The target is the plasma membrane fusion protein PRM1 from the fungus Pseudogymnoascus. Its site in this series was a largely hydrophobic surface formed by helices and neighbouring loops, and the binder was a nanobody. Every complex described here was modeled, so the structures and the binding outcomes are predictions rather than measurements.

Target sequence: MLFSRFTISALCVGAGLAATTRDVSLAQGQAAVVALKSLQEDVTASAALIKTNVAKIGPFSQPADIAAPVAAIKEAFVEIVASFKNATDAIKAGAAPVGARQLPTDPTAIATEIAGIVNNIAGTLLGLFLSFLGTVTASKLWQEISNPLLQAFTDVMSTLETIPGLNVVLDIARGILNSIPVPGLNMPGL

Starting nanobody: EVQLVESGGRLVRTGGSLRLSCAASGSVSSILFMGWFRQAPGKEREVVALIMSGNRFTWHADFVKGRFTISRDNAKNTVYLQMNSLKPEDTAVYYCAAAPSLNMNFYWGQGTQVTVSS

Residues are numbered sequentially along each chain, not by an antibody scheme. At the start, the binder's Phe33 in CDR1 lay against the target's Phe129. In CDR2, Asn55, Phe57 and Trp59 met the target's Asn178, Leu126 and Leu130, respectively, while the framework's Glu44 and Val47 rested on the target's Val136 and Leu133. CDR3 reached the helices through Leu102 and Met104. This design was the first running best.

## Round 1: position 102

Tryptophan went in place of Leu102, a CDR3 residue that lay against the target's Phe129 and Leu150 and hydrogen-bonded through its backbone to Trp142. Predicted binding was greatly reduced. The variant could not be placed reliably on the target, so its contacts were unknown. In this setting, the larger ring may not have found a fit that made up for the lost leucine.

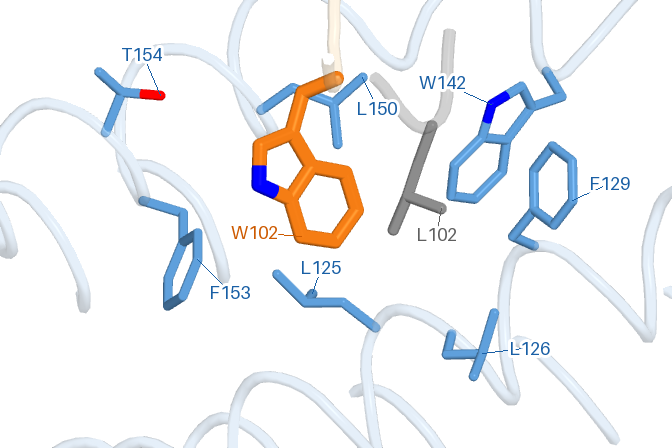
Tryptophan (orange) in place of Leu102 (gray), overlaid on the earlier pose, with the target's Phe129, Trp142 and Leu150 in blue. Here and below, any dashes link polar atoms that lie close in one sampled model; the text counts only contacts that most of the models share.

## Round 2: position 33

The edit was glutamine in place of Phe33, whose ring met the target's Phe129. It reduced predicted binding sharply, and no dependable arrangement emerged. A flexible, polar amide was probably a poor substitute in a contact between aromatic rings.

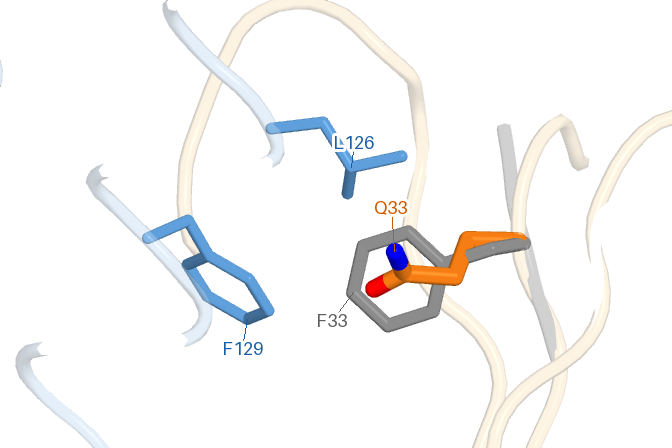
Glutamine in place of Phe33, overlaid on the earlier pose beside the target's Leu126 and Phe129.

## Round 3: position 56

Leucine was tried in place of Arg56, a CDR2 residue with no lasting contact with the target. Predicted binding was reduced, and the binder's placement became uncertain. The contacts did not explain this loss.

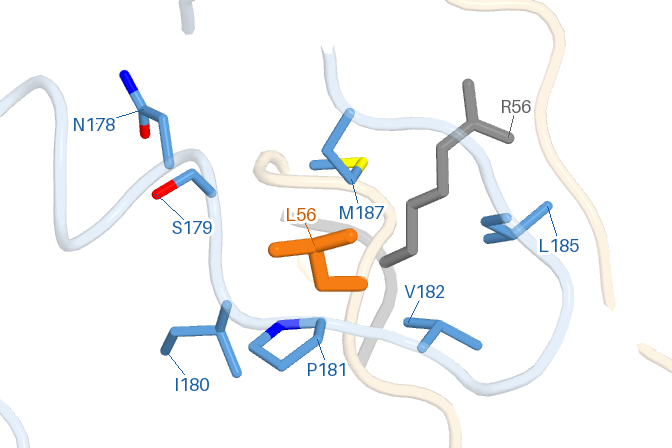
Leucine in place of Arg56, overlaid on the earlier pose near the target's Asn178, Pro181 and Val182.

## Round 4: position 102

Isoleucine in place of Leu102 altered the side chain lying on the target's Phe129 and Leu150. Predicted binding was greatly reduced, with no trustworthy pose. Isoleucine matches leucine in size but branches closer to the backbone, which suggests that shape mattered here as well as hydrophobicity.

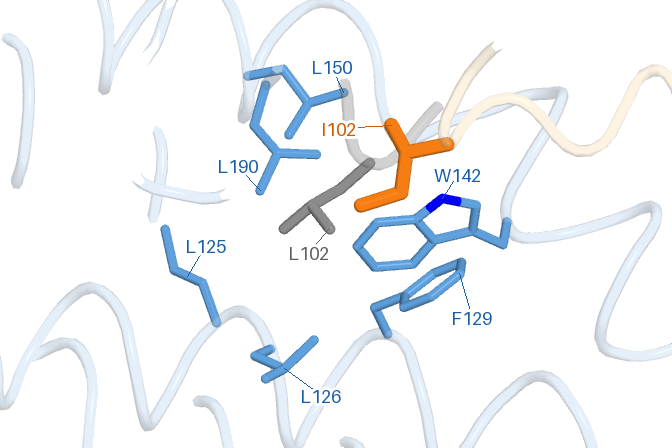
Isoleucine in place of Leu102, with the target's Leu126, Phe129, Trp142 and Leu150.

## Round 5: position 50

Aspartate went in place of Leu50 in CDR2, which only grazed the target's Phe129, Leu130 and Leu133. The result was a large reduction in predicted binding and an ill-defined complex. Taking a charged group out of water is costly, and these nonpolar neighbours probably offered nothing in return.

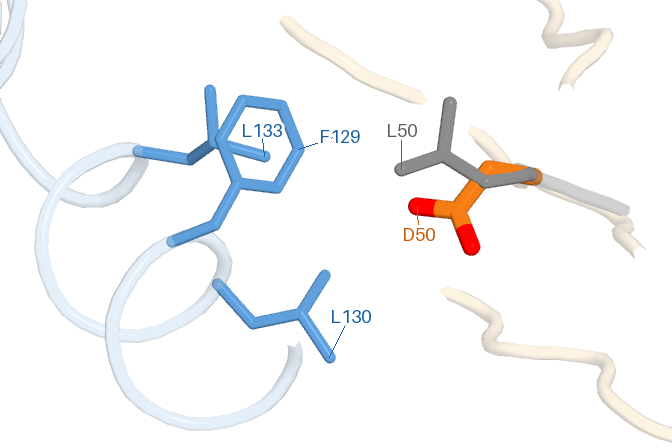
Aspartate in place of Leu50, overlaid on the earlier pose by the target's Phe129, Leu130 and Leu133.

## Round 6: position 104

This round put proline in place of Met104, the CDR3 residue nestled among the target's Phe129, Phe132, Leu133, Ser139, Trp142 and Gln143. Predicted binding was steeply reduced, and the new contacts could not be established. Proline lacks methionine's reach and restricts the backbone, and either property could have spoiled the fit.

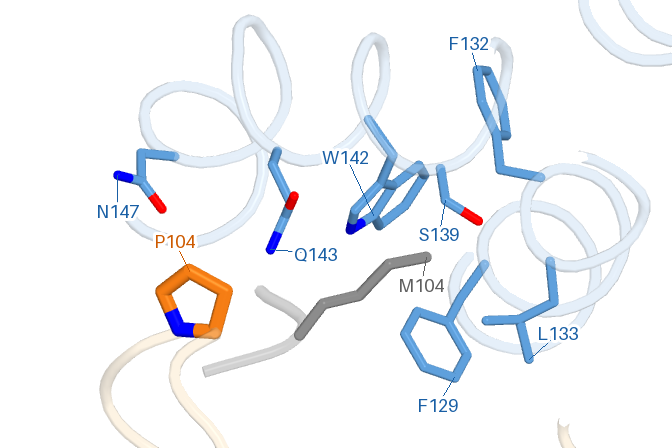
Proline in place of Met104, overlaid on the earlier pose among the target's Phe129, Phe132 and Trp142.

## Round 7: positions 104 and 106

Tyrosine in place of Met104 came with leucine in place of Phe106. The methionine had filled the space around the target's Phe132 and Trp142, while the phenylalanine, also in CDR3, had brushed Phe129. Together the edits greatly reduced predicted binding and left the pose in doubt. A rigid tyrosine may have fitted poorly where methionine could bend, but the two effects could not be separated.

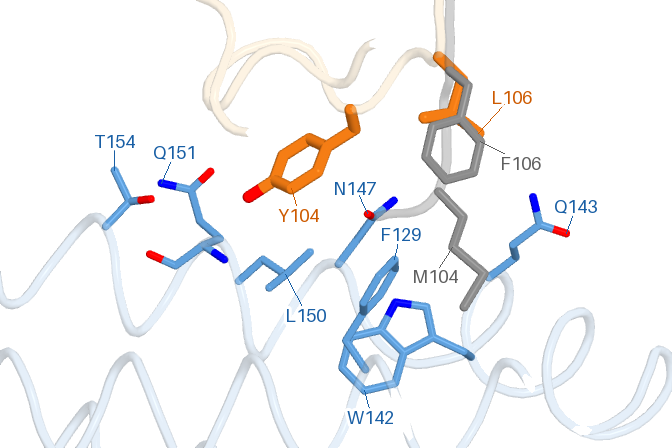
Tyrosine in place of Met104 and leucine in place of Phe106, overlaid on the earlier pose with the target's Phe129, Trp142 and Gln143.

## Round 8: position 102

Valine was put in place of Leu102, at the contact with the target's Phe129 and Leu150. Predicted binding was much reduced, and no reliable placement was found. Valine branches early, like isoleucine, and is shorter than leucine, so it may have failed to span these target residues.

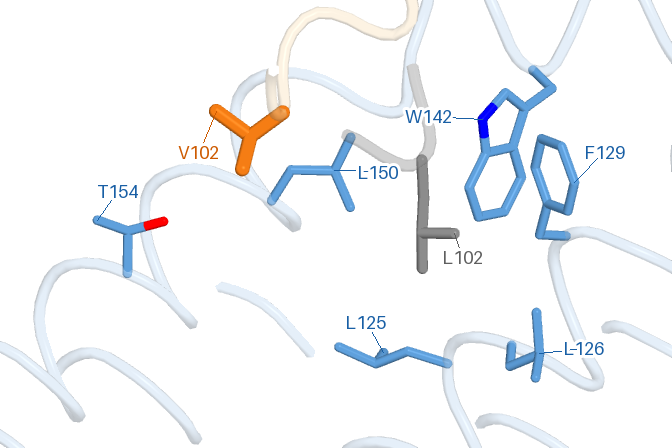
Valine in place of Leu102, overlaid on the earlier pose near the target's Phe129, Trp142 and Leu150.

## Round 9: positions 56 and 103

Leucine in place of Arg56 was paired with tyrosine in place of Asn103. The arginine had no regular partner on the target, and the CDR3 asparagine had skimmed the target's Trp142, Gln143, Ser146, Asn147 and Leu150. Predicted binding was greatly reduced, without a clear pose. The leucine alone had cost less in round 3, so the bulky tyrosine probably added to the harm.

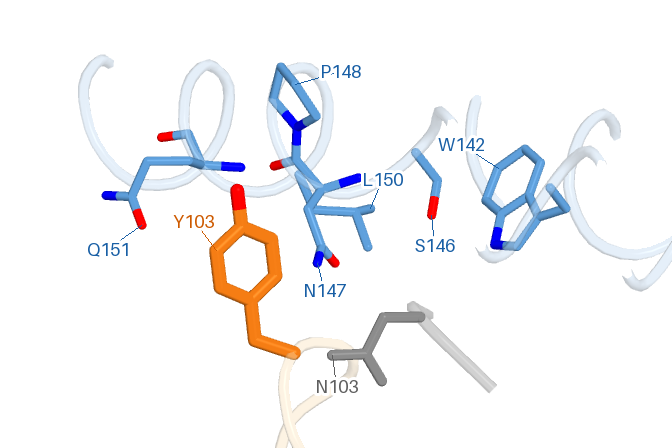
Tyrosine in place of Asn103, overlaid on the earlier pose beside the target's Ser146, Asn147 and Leu150.

## Round 10: positions 102 and 104

The edits were tryptophan in place of Leu102 and phenylalanine in place of Met104. Both old residues had engaged the target's Phe129 and Trp142. A large reduction in predicted binding followed, and the interface could not be defined. Enlarging both side chains may have crowded CDR3, although the tryptophan alone had already been costly in this background.

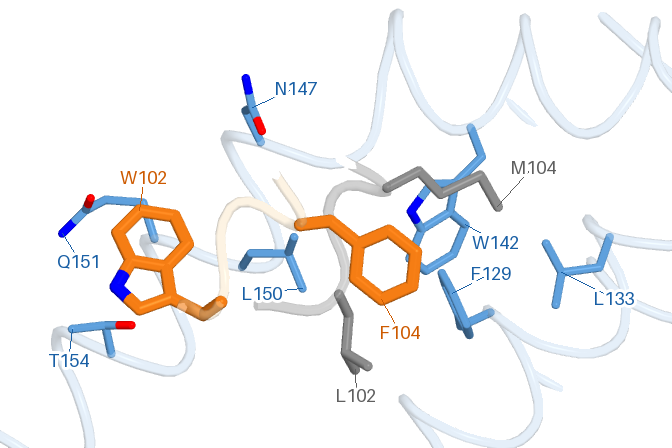
Tryptophan in place of Leu102 and phenylalanine in place of Met104, overlaid on the earlier pose with the target's Phe129, Trp142 and Leu150.

## Round 11: positions 102 and 103

Lysine went in place of Leu102, and serine in place of Asn103. The leucine had rested on the target's Phe129 and Leu150, with the asparagine lying loosely along the helix around Ser146. Predicted binding was severely reduced, and the binder had no well-supported position. A charge in a hydrophobic contact was a plausible cause, though the serine may have contributed.

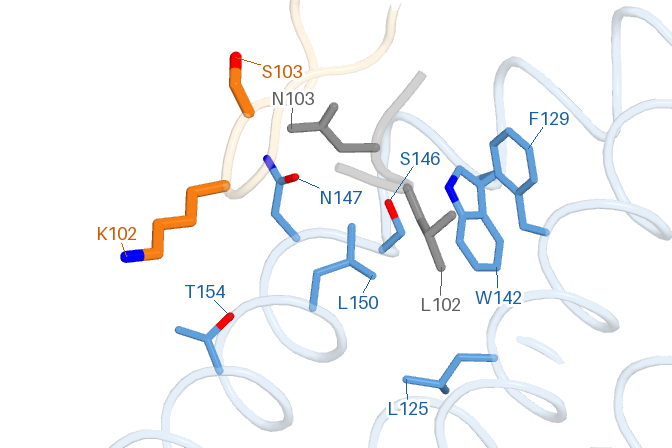
Lysine in place of Leu102 and serine in place of Asn103, overlaid on the earlier pose by the target's Phe129, Ser146 and Leu150.

## Round 12: position 104

Aspartate in place of Met104 changed the side chain held among the target's Phe129, Phe132, Leu133 and Trp142. This greatly reduced predicted binding and gave no credible pose. A short, charged group was probably ill suited to such oily surroundings. The starting design remained the running best.

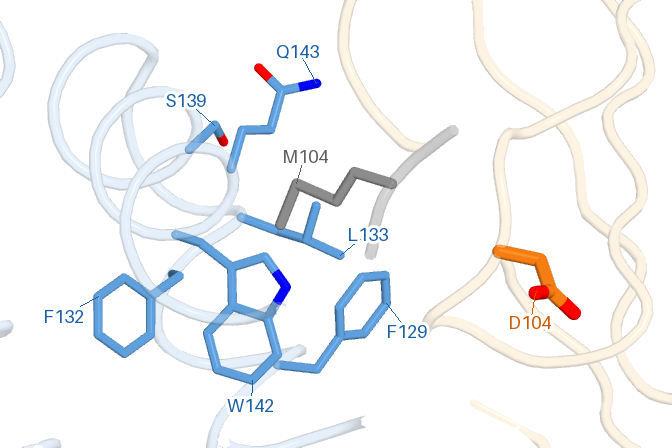
Aspartate in place of Met104, overlaid on the earlier pose among the target's Phe132, Leu133 and Trp142.

## Round 13: position 54

Alanine was tried in place of Gly54, a CDR2 residue in glancing contact with the target's Asn178. Predicted binding was improved, and the variant became the running best. The alanine itself held no consistent contact, but the binder shifted, and its Glu44 gained a hydrogen bond to the backbone of the target's Val136. Alanine allows fewer backbone conformations than glycine, so the benefit may have come indirectly through the shape of the loop.

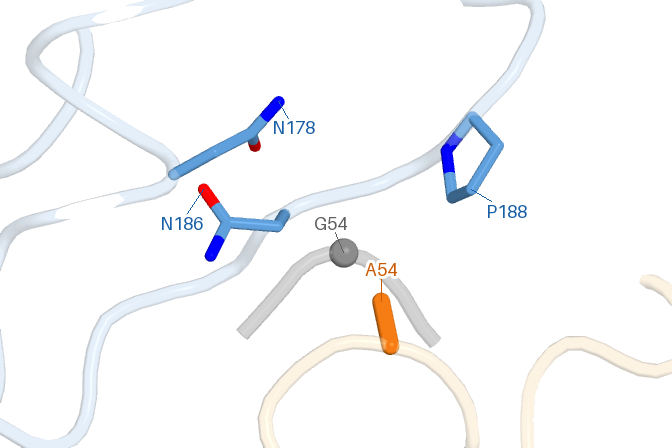
Alanine in place of Gly54, with the target's Asn178, Asn186 and Pro188.

## Round 14: positions 52 and 102

With Ala54 retained, phenylalanine went in place of Met52 and tryptophan in place of Leu102. The CDR2 methionine had made no persistent contact, while the leucine had lain on the target's Phe129 and Leu150. The pair improved predicted binding, and both edits were carried into the running best.

The new Phe52 and Trp102 both pressed against the target's Leu126. Trp102 also kept the contacts with Phe129 and Leu150 and the backbone hydrogen bond to Trp142. Elsewhere, the binder's Phe57 settled onto the target's Pro181, and Met104 lost its packing against the target's Gln143.

The added rings probably covered the hydrophobic surface more fully. Since the same tryptophan had fared badly in rounds 1 and 10, its fit seemed to depend on Phe52, Ala54 or both. Phe52 was never tried alone, so neither edit could take sole credit.

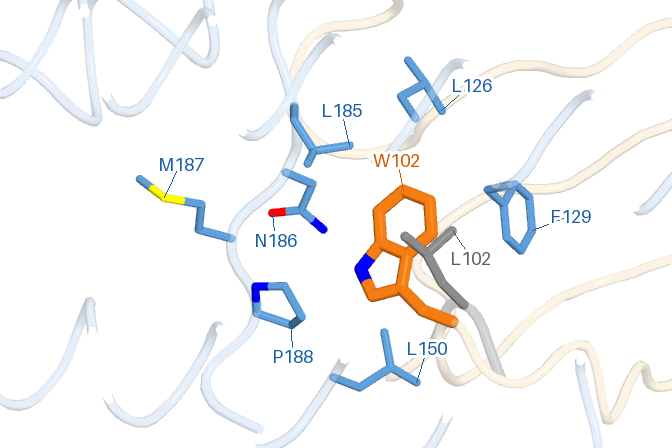
Tryptophan in place of Leu102, with the target's Leu126, Phe129 and Leu150.

## Round 15: positions 54 and 55

Valine in place of Ala54 came with glutamine in place of Asn55. In the running best, the alanine lightly touched the target's Asn178 and Asn186, and the asparagine brushed Asn178, Ile180 and Leu185. Predicted binding was essentially unchanged, and neither edit was kept. The pose shifted, with Val54 grazing Asn178 and Gln55 finding no stable partner. These side chains probably sat at the rim of the interface, where a little extra bulk mattered less.

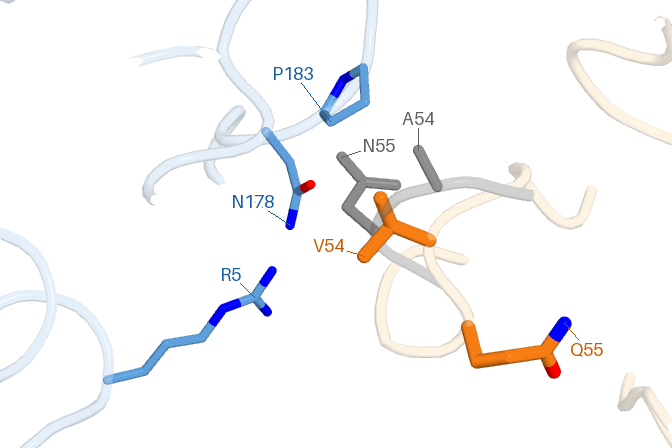
Valine in place of Ala54 and glutamine in place of Asn55, with the old binder overlaid on the new pose near the target's Arg5, Asn178 and Pro183.

## Round 16: position 105

Tyrosine went in place of Asn105, a CDR3 residue that hydrogen-bonded to the target's Gln143. Predicted binding was reduced, so the running best stood. The binder moved, and the tyrosine lay against Gln143 without the hydrogen bond. Packing by a large ring apparently did not make up for the small amide's polar interaction.

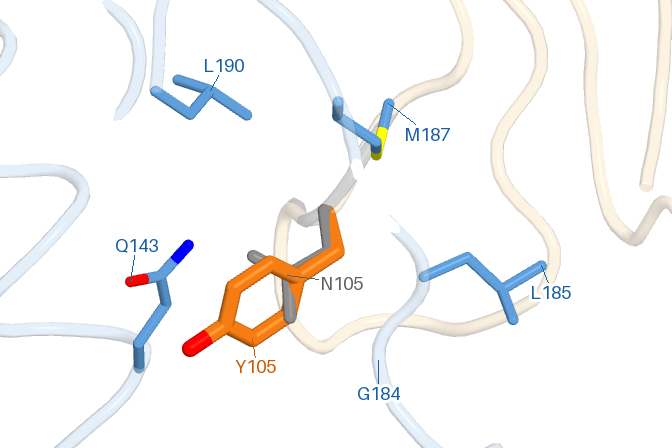
Tyrosine in place of Asn105, with the old binder overlaid on the new pose near the target's Gln143, Leu185 and Met187.

## The overall best

The design from round 14 ranked highest, with predicted binding greatly improved over the start, although its modeled interface was only moderately certain. It carried phenylalanine in place of Met52, alanine in place of Gly54 and tryptophan in place of Leu102.

Final sequence: EVQLVESGGRLVRTGGSLRLSCAASGSVSSILFMGWFRQAPGKEREVVALIFSANRFTWHADFVKGRFTISRDNAKNTVYLQMNSLKPEDTAVYYCAAAPSWNMNFYWGQGTQVTVSS

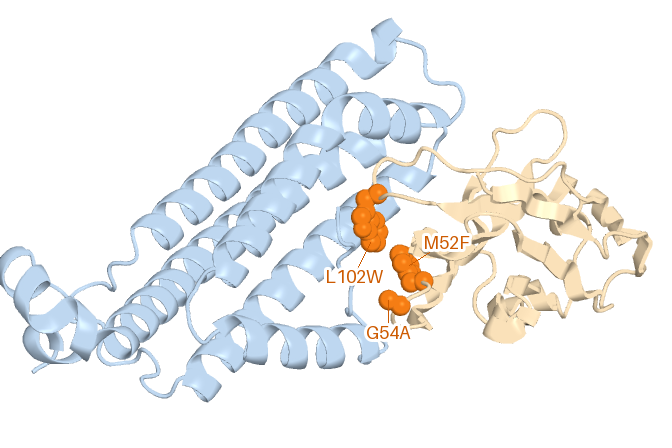
The whole final complex, with the target pale blue, the binder pale orange, and the side chains of Phe52, Ala54 and Trp102 as orange spheres.

## What this target wants

The predictions favored broad hydrophobic coverage of the target's helices, centred on Phe129. The binder's Phe33, Trp102 and Met104 converged there. Position 33 did better with an aromatic ring than with an amide, and position 104 did best with long, flexible methionine. Position 102 suited leucine in the starting background, and tryptophan only in the company of Phe52 and Ala54.

Around this core, the best model placed the binder's Phe52 on the target's Leu126, Trp59 on Leu130, Val47 and Phe106 on Leu133, and Phe57 on Pro181 and Val182. Polar binder residues held the edges, with Glu44 hydrogen-bonding to the target's backbone at Phe60 and Val136, and Asn105 to Gln143. Positions 44, 47, 57 and 59 were never varied, so their roles rested on modeled contacts alone.

The predictions disfavored variants with a charge at binder positions 50, 102 or 104, early branching at 102, proline at 104, leucine at 56 or tyrosine at 105. Aromatic rings at 103 and 104 also fared poorly, though they were tried only alongside other edits. Hydrophobicity alone was not enough, and the favored side chains appeared to be those whose shape suited both the target and their neighbours in the binder.